# Mutating a minibinder against an HPt domain-containing protein

The target is an HPt domain-containing protein from Chitinophagaceae.

Target sequence: MPIQHPLIDLSYISEISGGDEGYIREVIGIFVDTMATGMLKLSDLIRNNGDFEDIHKQAHFLKSSAGIIKITGVYDSLVKIDGLAKQRTGLDEIKQSLNLIITNYNEALPFLIAGRA

Starting binder: MAARPARKLRFLVEDLEELYERLEETPPGSAEAAWVGEMVEKWASLLERAAEIWERIAEEERRRRGLQ

Predicted starting complex, target first:
Amino acid sequence: MPIQHPLIDLSYISEISGGDEGYIREVIGIFVDTMATGMLKLSDLIRNNGDFEDIHKQAHFLKSSAGIIKITGVYDSLVKIDGLAKQRTGLDEIKQSLNLIITNYNEALPFLIAGRA
Amino acid sequence: MAARPARKLRFLVEDLEELYERLEETPPGSAEAAWVGEMVEKWASLLERAAEIWERIAEEERRRRGLQ
């Protein structure tokens, strides 16, 4: 209800809150706060050829928040980054997955910001 | 039956578990520890509120179905 955008799926938080719009708007705000700092760190790690262990830990951390408010391709791409970084391989594929995440997150972000409490 | 609300809330629970793990790995008194602690408080509050909402919904549905 707070947001209608093709990339944004609020069905999970709508289901667990019984559609409580005030609650949903609070979740959106805290999600944006979590992702803003977390995404910058992940991007910095990957683009500066950071340690695979650090990339793994950061992607794994963000993956749990990405399950709460689903943005198309973001959760699955974080799963891919997490898995490849854990195996210490596939930096080119990790970078491609990051680009998809950033693209879709940045498109969704103005609508998330407008949908906050 | 008791496990059903936990499964519905699994993403919130997982998110909070990851925050607690991050807090344990972060030096006490650091700026990151303060930020993680703030996120723990916020997500924990949201989880508690969702659990209360979900319990109310489940009780209401049980009464409508005559499963008292």

Every structure and binding outcome here is a prediction from a modeled interface, not a measurement.

## Round 1: E25H/M39G/A50V/W54Y

Relative to the starting binder, the first parent, E25H/M39G/A50V/W54Y is likely to be very detrimental to binding. In the parent, A50 rests against target Y23, while E25 grazes target K57, M39 grazes target T34, and W54 brushes target E15 and I16. The variant cannot be placed reliably on the target. Glycine could loosen the second helix and valine could crowd Y23, but the individual effects cannot be separated. The parent stays.

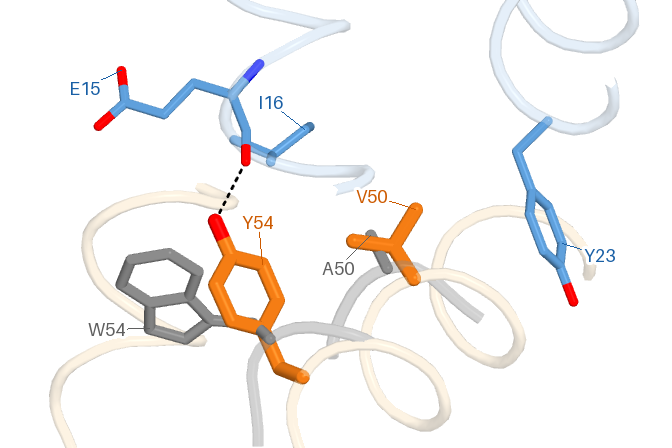
W54Y and A50V near target E15, I16 and Y23, with old side chains gray, new ones orange and target residues blue. Here and below, any dashes link polar atoms that lie close in one sampled model; the text goes by what most predictions agree on, which may be fewer bonds.

## Round 2: L9Y/W35N

Benchmarked against the parent, L9Y/W35N ranks far lower for predicted binding. On the first helix, Y9 keeps leucine's contact with target I16 but loses the backbone hydrogen bond to target Y12. On the second, W35 lies across target T34, T37 and F61, whereas the small, polar N35 makes no lasting contact. Salt bridges to target E15, D33 and K41 also disappear, despite some new contacts elsewhere. Losing the broad tryptophan surface is a plausible cost, though neither mutation is tested alone. Both are dropped.

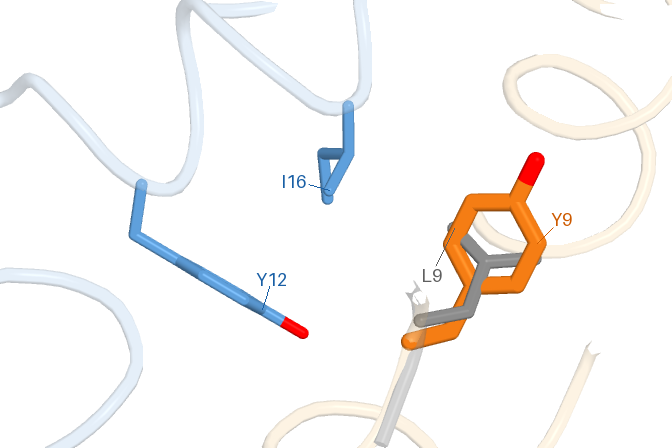
L9Y beside target Y12 and I16.

## Round 3: L46Y

L46Y is predicted to leave the design a much weaker binder. L46, on the second helix, nestles among target Y23, V27 and I30, and its backbone hydrogen-bonds to Y23. With tyrosine there, no trustworthy binding arrangement emerges. This largely hydrophobic patch probably suits a compact aliphatic side chain better than a long, rigid ring with a polar tip. L46 is retained.

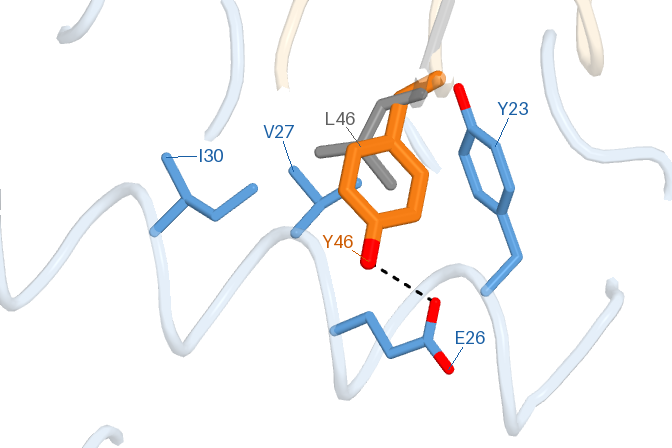
L46Y among target Y23, E26, V27 and I30.

## Round 4: D15N

The D15N variant is expected to engage the target more strongly than the parent does. D15, on the first helix, sits against target S64 and I68 and hydrogen-bonds to target S65. N15 preserves these contacts and adds a hydrogen bond to S64, while binder I53 gains contact with target Y23. The amide can donate as well as accept hydrogen bonds, and it probably costs less than a charged carboxylate to bury beside isoleucine. D15N becomes the parent.

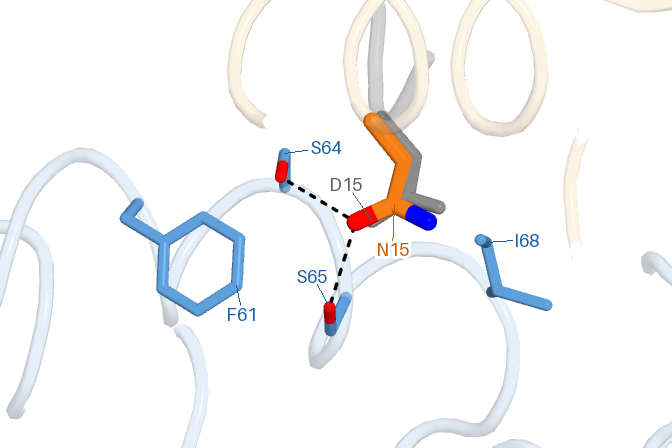
D15N with target F61, S64, S65 and I68.

## Round 5: E18D/L46E

Relative to the parent, E18D/L46E is likely to be detrimental to binding. Shortening E18 to aspartate trades a hydrogen bond to target H60 for one to target S64, and binder N15 loses its own bond to that serine. E46 still reaches target Y23, V27 and I30, but brings a negative charge onto a hydrophobic surface and close to target E26. Repulsion and the cost of shedding water may contribute, although E18D could share the blame. Neither is kept.

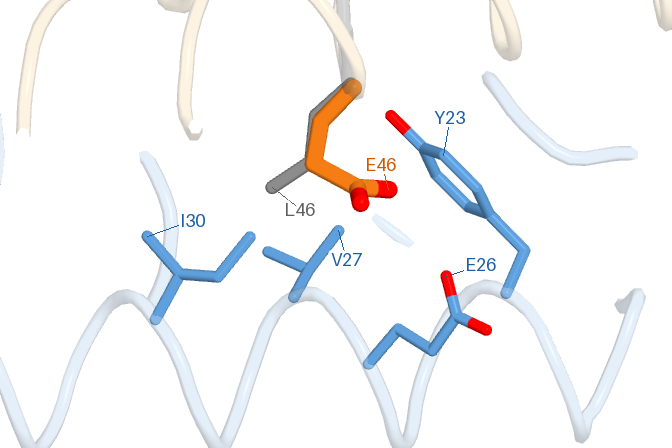
L46E among target Y23, E26, V27 and I30.

## Round 6: A6S

Set against the parent, A6S ranks about equally for predicted binding. Neither alanine nor serine at this spot near the start of the first helix keeps a contact with the target, so the added hydroxyl appears to have little to act on. The parent is unchanged.

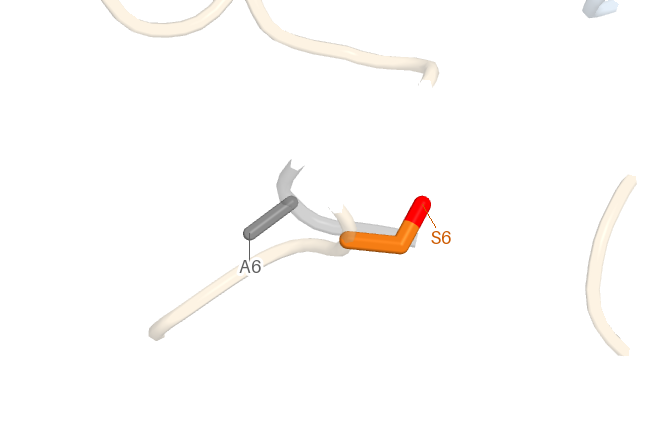
A6S, with no target residue close enough to be drawn.

## Round 7: K8R/N15R/K42E/L46I

K8R/N15R/K42E/L46I is expected to leave a far weaker binder. In the parent, K8 and K42 form salt bridges with target E15 and D33, respectively, N15 bonds to target S64 and S65, and L46 covers the patch around target V27. The variant has no dependable modeled placement. Arginine may be too large for the serine site, E42 could repel D33, and isoleucine changes the shape at position 46, but these remain guesses. All are discarded.

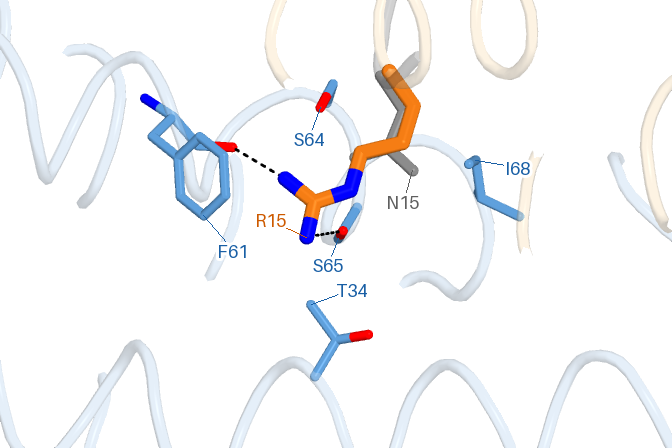
N15R with target T34, F61, S64, S65 and I68.

## Round 8: L12W/R22Y/E32W/L47M

The L12W/R22Y/E32W/L47M variant is predicted to engage the target less strongly than the parent does. W12 adds target I13 to leucine's contacts with target I16 and I68. Y22 keeps the hydrogen bond to target Q58 and lies against target K57 and F61. W32 replaces a salt bridge to target K41 with packing against that lysine and target T37, and M47 loses a faint contact with target Y23.

Elsewhere, binder N15 loses its hydrogen bonds to target S64 and S65, and binder F11 its backbone bond to target Y12. The added bulk may disturb these polar contacts, though no single mutation can be blamed. The parent stands.

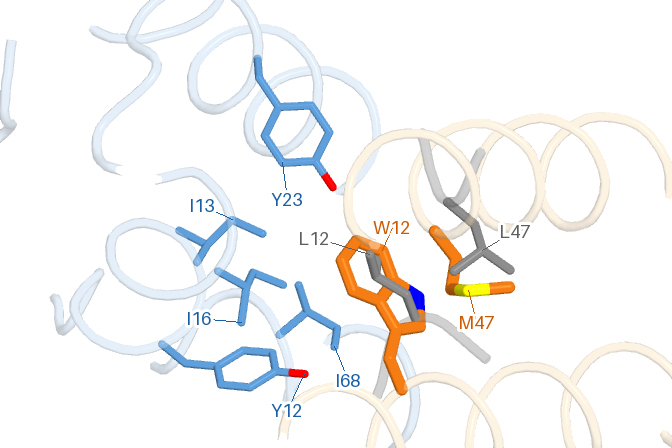
L12W and L47M with target Y12, I13, I16, Y23 and I68.

## Round 9: E18S

Relative to the parent, E18S is likely to be neutral for binding. The first-helix glutamate hydrogen-bonds to target H60, and the shorter serine bonds to target S64 instead. The bond to H60 therefore seems replaceable. This also points toward L46E as the larger problem in round 5, without proving it. E18 stays.

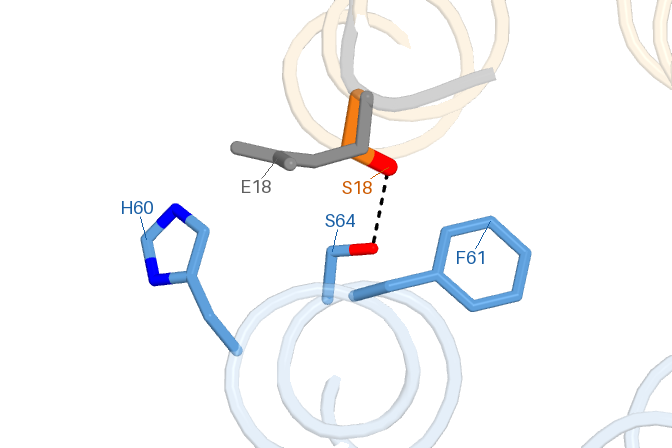
E18S near target H60, F61 and S64.

## Round 10: I53R

Benchmarked against the parent, I53R ranks about level for predicted binding. I53, late in the second helix, touches target S17 and Y23, while arginine keeps only the S17 contact. The position may be exposed enough for arginine's aliphatic stem to serve while its charge stays in water. The mutation is not carried forward.

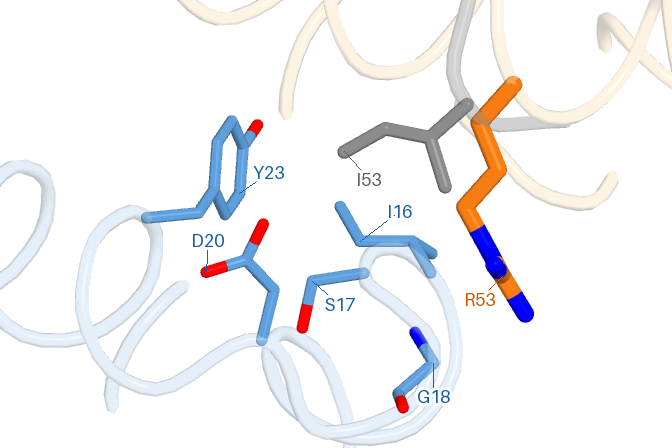
I53R near target I16, S17, G18, D20 and Y23.

## Round 11: F11Y

F11Y is predicted to leave an equally good binder. Both rings sit against target Y12 and G67, and the backbone hydrogen bond from this first-helix position to Y12 persists. The extra hydroxyl finds no new partner, which may be why little changes. The parent keeps F11.

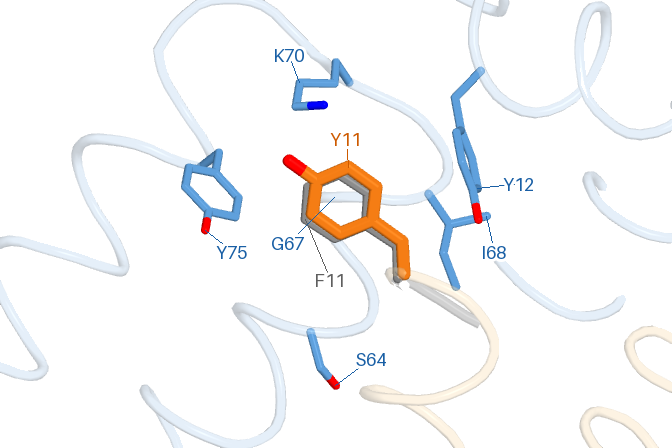
F11Y with target Y12, S64, G67, I68, K70 and Y75.

## Round 12: E14D/E32V/W35F/L46R

The E14D/E32V/W35F/L46R variant is expected to engage the target far less strongly than the parent does, and its position on the target is uncertain. E14 only skims target S64 in the parent, but the other sites are more involved. Valine cannot reproduce the salt bridge from E32 to target K41, phenylalanine offers less surface than W35 to target T34, T37 and F61, and arginine brings charge to the hydrophobic site of L46. Any of these could matter, and the set is dropped.

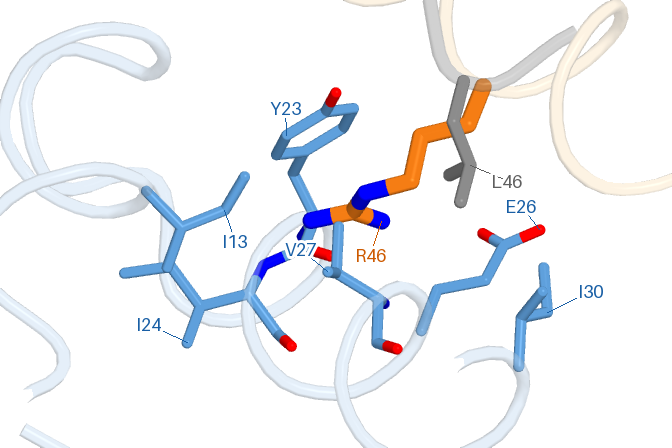
L46R, laid onto the parent's pose, with target I13, Y23, I24, E26, V27 and I30.

## Round 13: F11R/W43F/A50S/I53S

Relative to the parent, F11R/W43F/A50S/I53S is likely to be highly detrimental to binding. No credible complex emerges. In the parent, W43 spans target V27, I30, F31 and I68 and hydrogen-bonds to target T34, a bond that phenylalanine's ring cannot make. The serines replace nonpolar side chains against target Y23, and arginine replaces the ring beside target Y12. Weakened packing along the second helix is a reasonable but unconfirmed explanation. The parent stays.

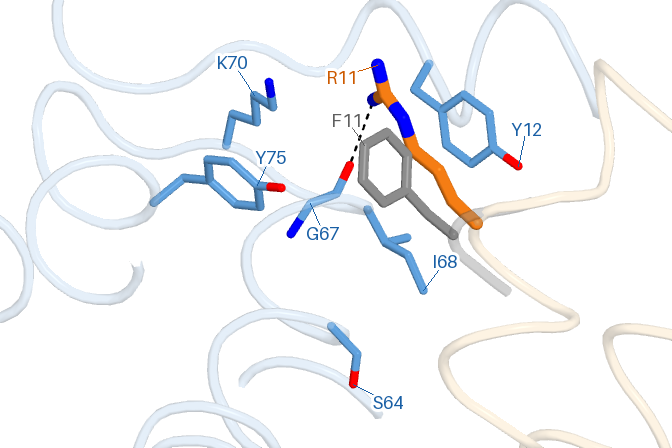
F11R with target Y12, S64, G67, I68, K70 and Y75.

## Round 14: K8N/R22Y

Compared with the parent, K8N/R22Y ranks higher for predicted binding. N8 gives up the salt bridge to target E15 but retains the backbone bond to target Y12. At the far end of the first helix, R22 holds a positive charge near target K41. Y22 hydrogen-bonds to that lysine instead, keeps the bond to target Q58 and rests against target F61. Binder N15 also gains a bond to the backbone of target S65.

Relief of charge repulsion is a plausible benefit, but R22Y is never tested alone and also appears in the lower-ranked variant of round 8. The pair is carried forward as the new parent.

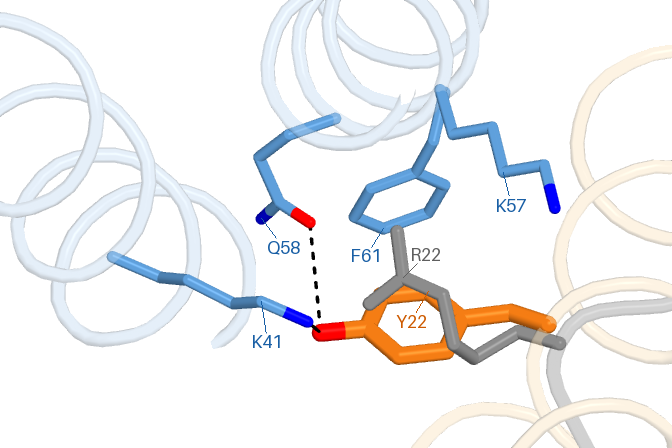
R22Y with target K41, K57, Q58 and F61.

## Round 15: P5L/A6S/F11E/P27S

P5L/A6S/F11E/P27S is predicted to leave a stronger binder. The binder shifts on the target, and positions 5 and 6, previously without lasting contacts, now hydrogen-bond to target Y12 through their backbones. E11 loses phenylalanine's contacts with target Y12 and G67 and only grazes target S64. Position 27, in the loop between the helices, still makes no steady contact.

Binder N8 now lies against target Y12 and bonds to the backbone of target G67. Binder L9 moves onto target I68, and both it and binder L12 leave target I16. Replacing P5 frees a backbone NH and may help the helix settle differently. A6S alone was neutral in an earlier parent, so the gain can only be credited to the set, which becomes the parent.

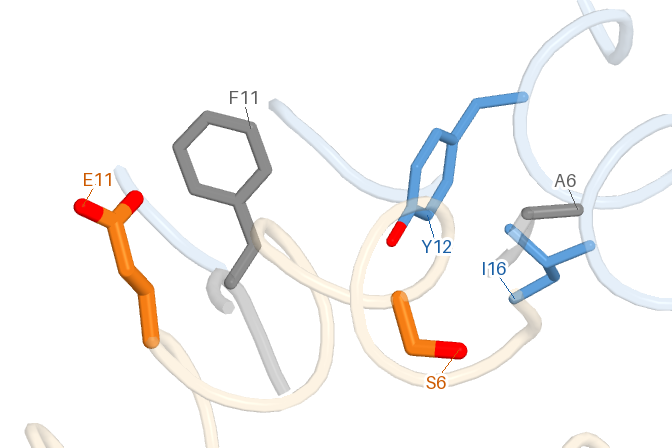
F11E and A6S near target Y12 and I16, with the old binder laid onto the new pose.

## Round 16: L16E

The L16E variant is expected to engage the target much less strongly than the parent does. Both side chains at this first-helix position touch target F61, but glutamate puts a charge against the ring, where it is probably costly to bury. Binder L12 and N15 lose contact with F61, and binder N8 loses its bond to target G67. A new salt bridge from binder R56 to target D20 apparently does not compensate. L16 is retained.

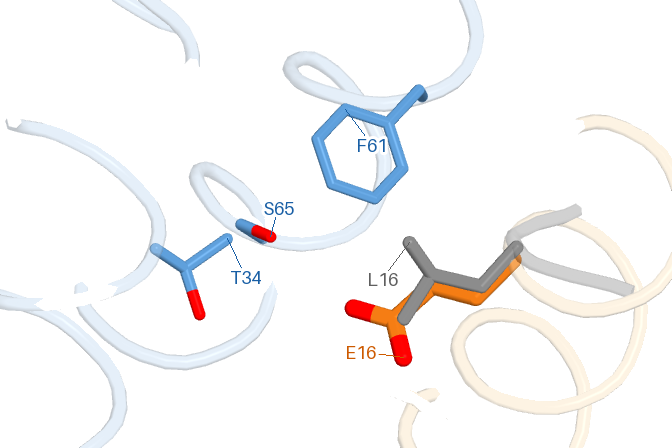
L16E with target T34, F61 and S65.

## Round 17: L5M/N8D/L12Q/L19I

Relative to the parent, L5M/N8D/L12Q/L19I is likely to be very detrimental to binding. M5 trades the backbone bond to target Y12 for contact with target I16. D8 still bonds to Y12 but no longer to target G67. Q12 hydrogen-bonds to target S65 yet gives up leucine's contacts with target F61 and I68, and I19 keeps F61 but loses target K57. Binder L9 also lets go of target Y12 and I68. New salt bridges to target D20 and D33 seem not to offset this widespread loosening, and the parent stays.

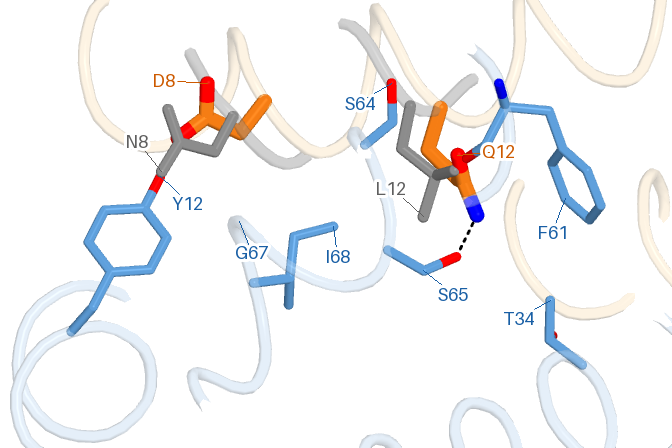
L12Q and N8D with target Y12, T34, F61, S64, S65, G67 and I68.

## The final design

The best design is the round 15 variant, carrying P5L/A6S/K8N/F11E/D15N/R22Y/P27S. Its predicted binding is far better than the starting binder's, and its interface is modeled with confidence.

Final sequence: MAARLSRNLRELVENLEELYEYLEETSPGSAEAAWVGEMVEKWASLLERAAEIWERIAEEERRRRGLQ

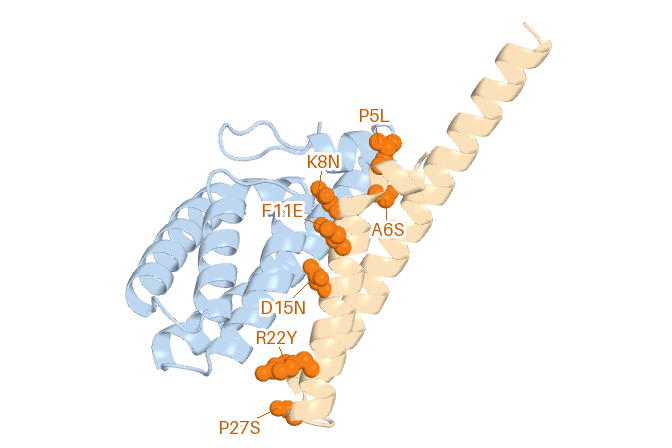
The whole final complex, with the target pale blue, the binder pale orange and side chains that differ from the start as orange spheres.

## What the target wants

The predictions favor a hydrophobic core supplied by both binder helices. On the first, L12, L16 and L19 cover target F61, with L9 and L12 reaching target I68. On the second, W35 lies over target T34, T37 and F61, W43 spans target V27, I30, F31 and I68 while bonding to T34, and L46 sits among target Y23, V27 and I30. Single mutations support leucine at 16 and 46, whereas the case for the tryptophans rests on their contacts and on combined mutations.

Around that core, the models favor a neutral amide at binder position 15, beside target S64, and a first helix whose opening turns offer backbone hydrogen bonds to target Y12. Binder N8 reaches target G67, and Y22, after the shift, meets target E53, D54 and K57. Binder E32 and R49 complement the charges of target K41 and E26. Positions 11, 18 and 53 appear more tolerant.

The changes to avoid, by these predictions, are charges on the hydrophobic patches, a bulky ring at position 46, and combinations that shrink the tryptophans or trade core packing for polar contacts.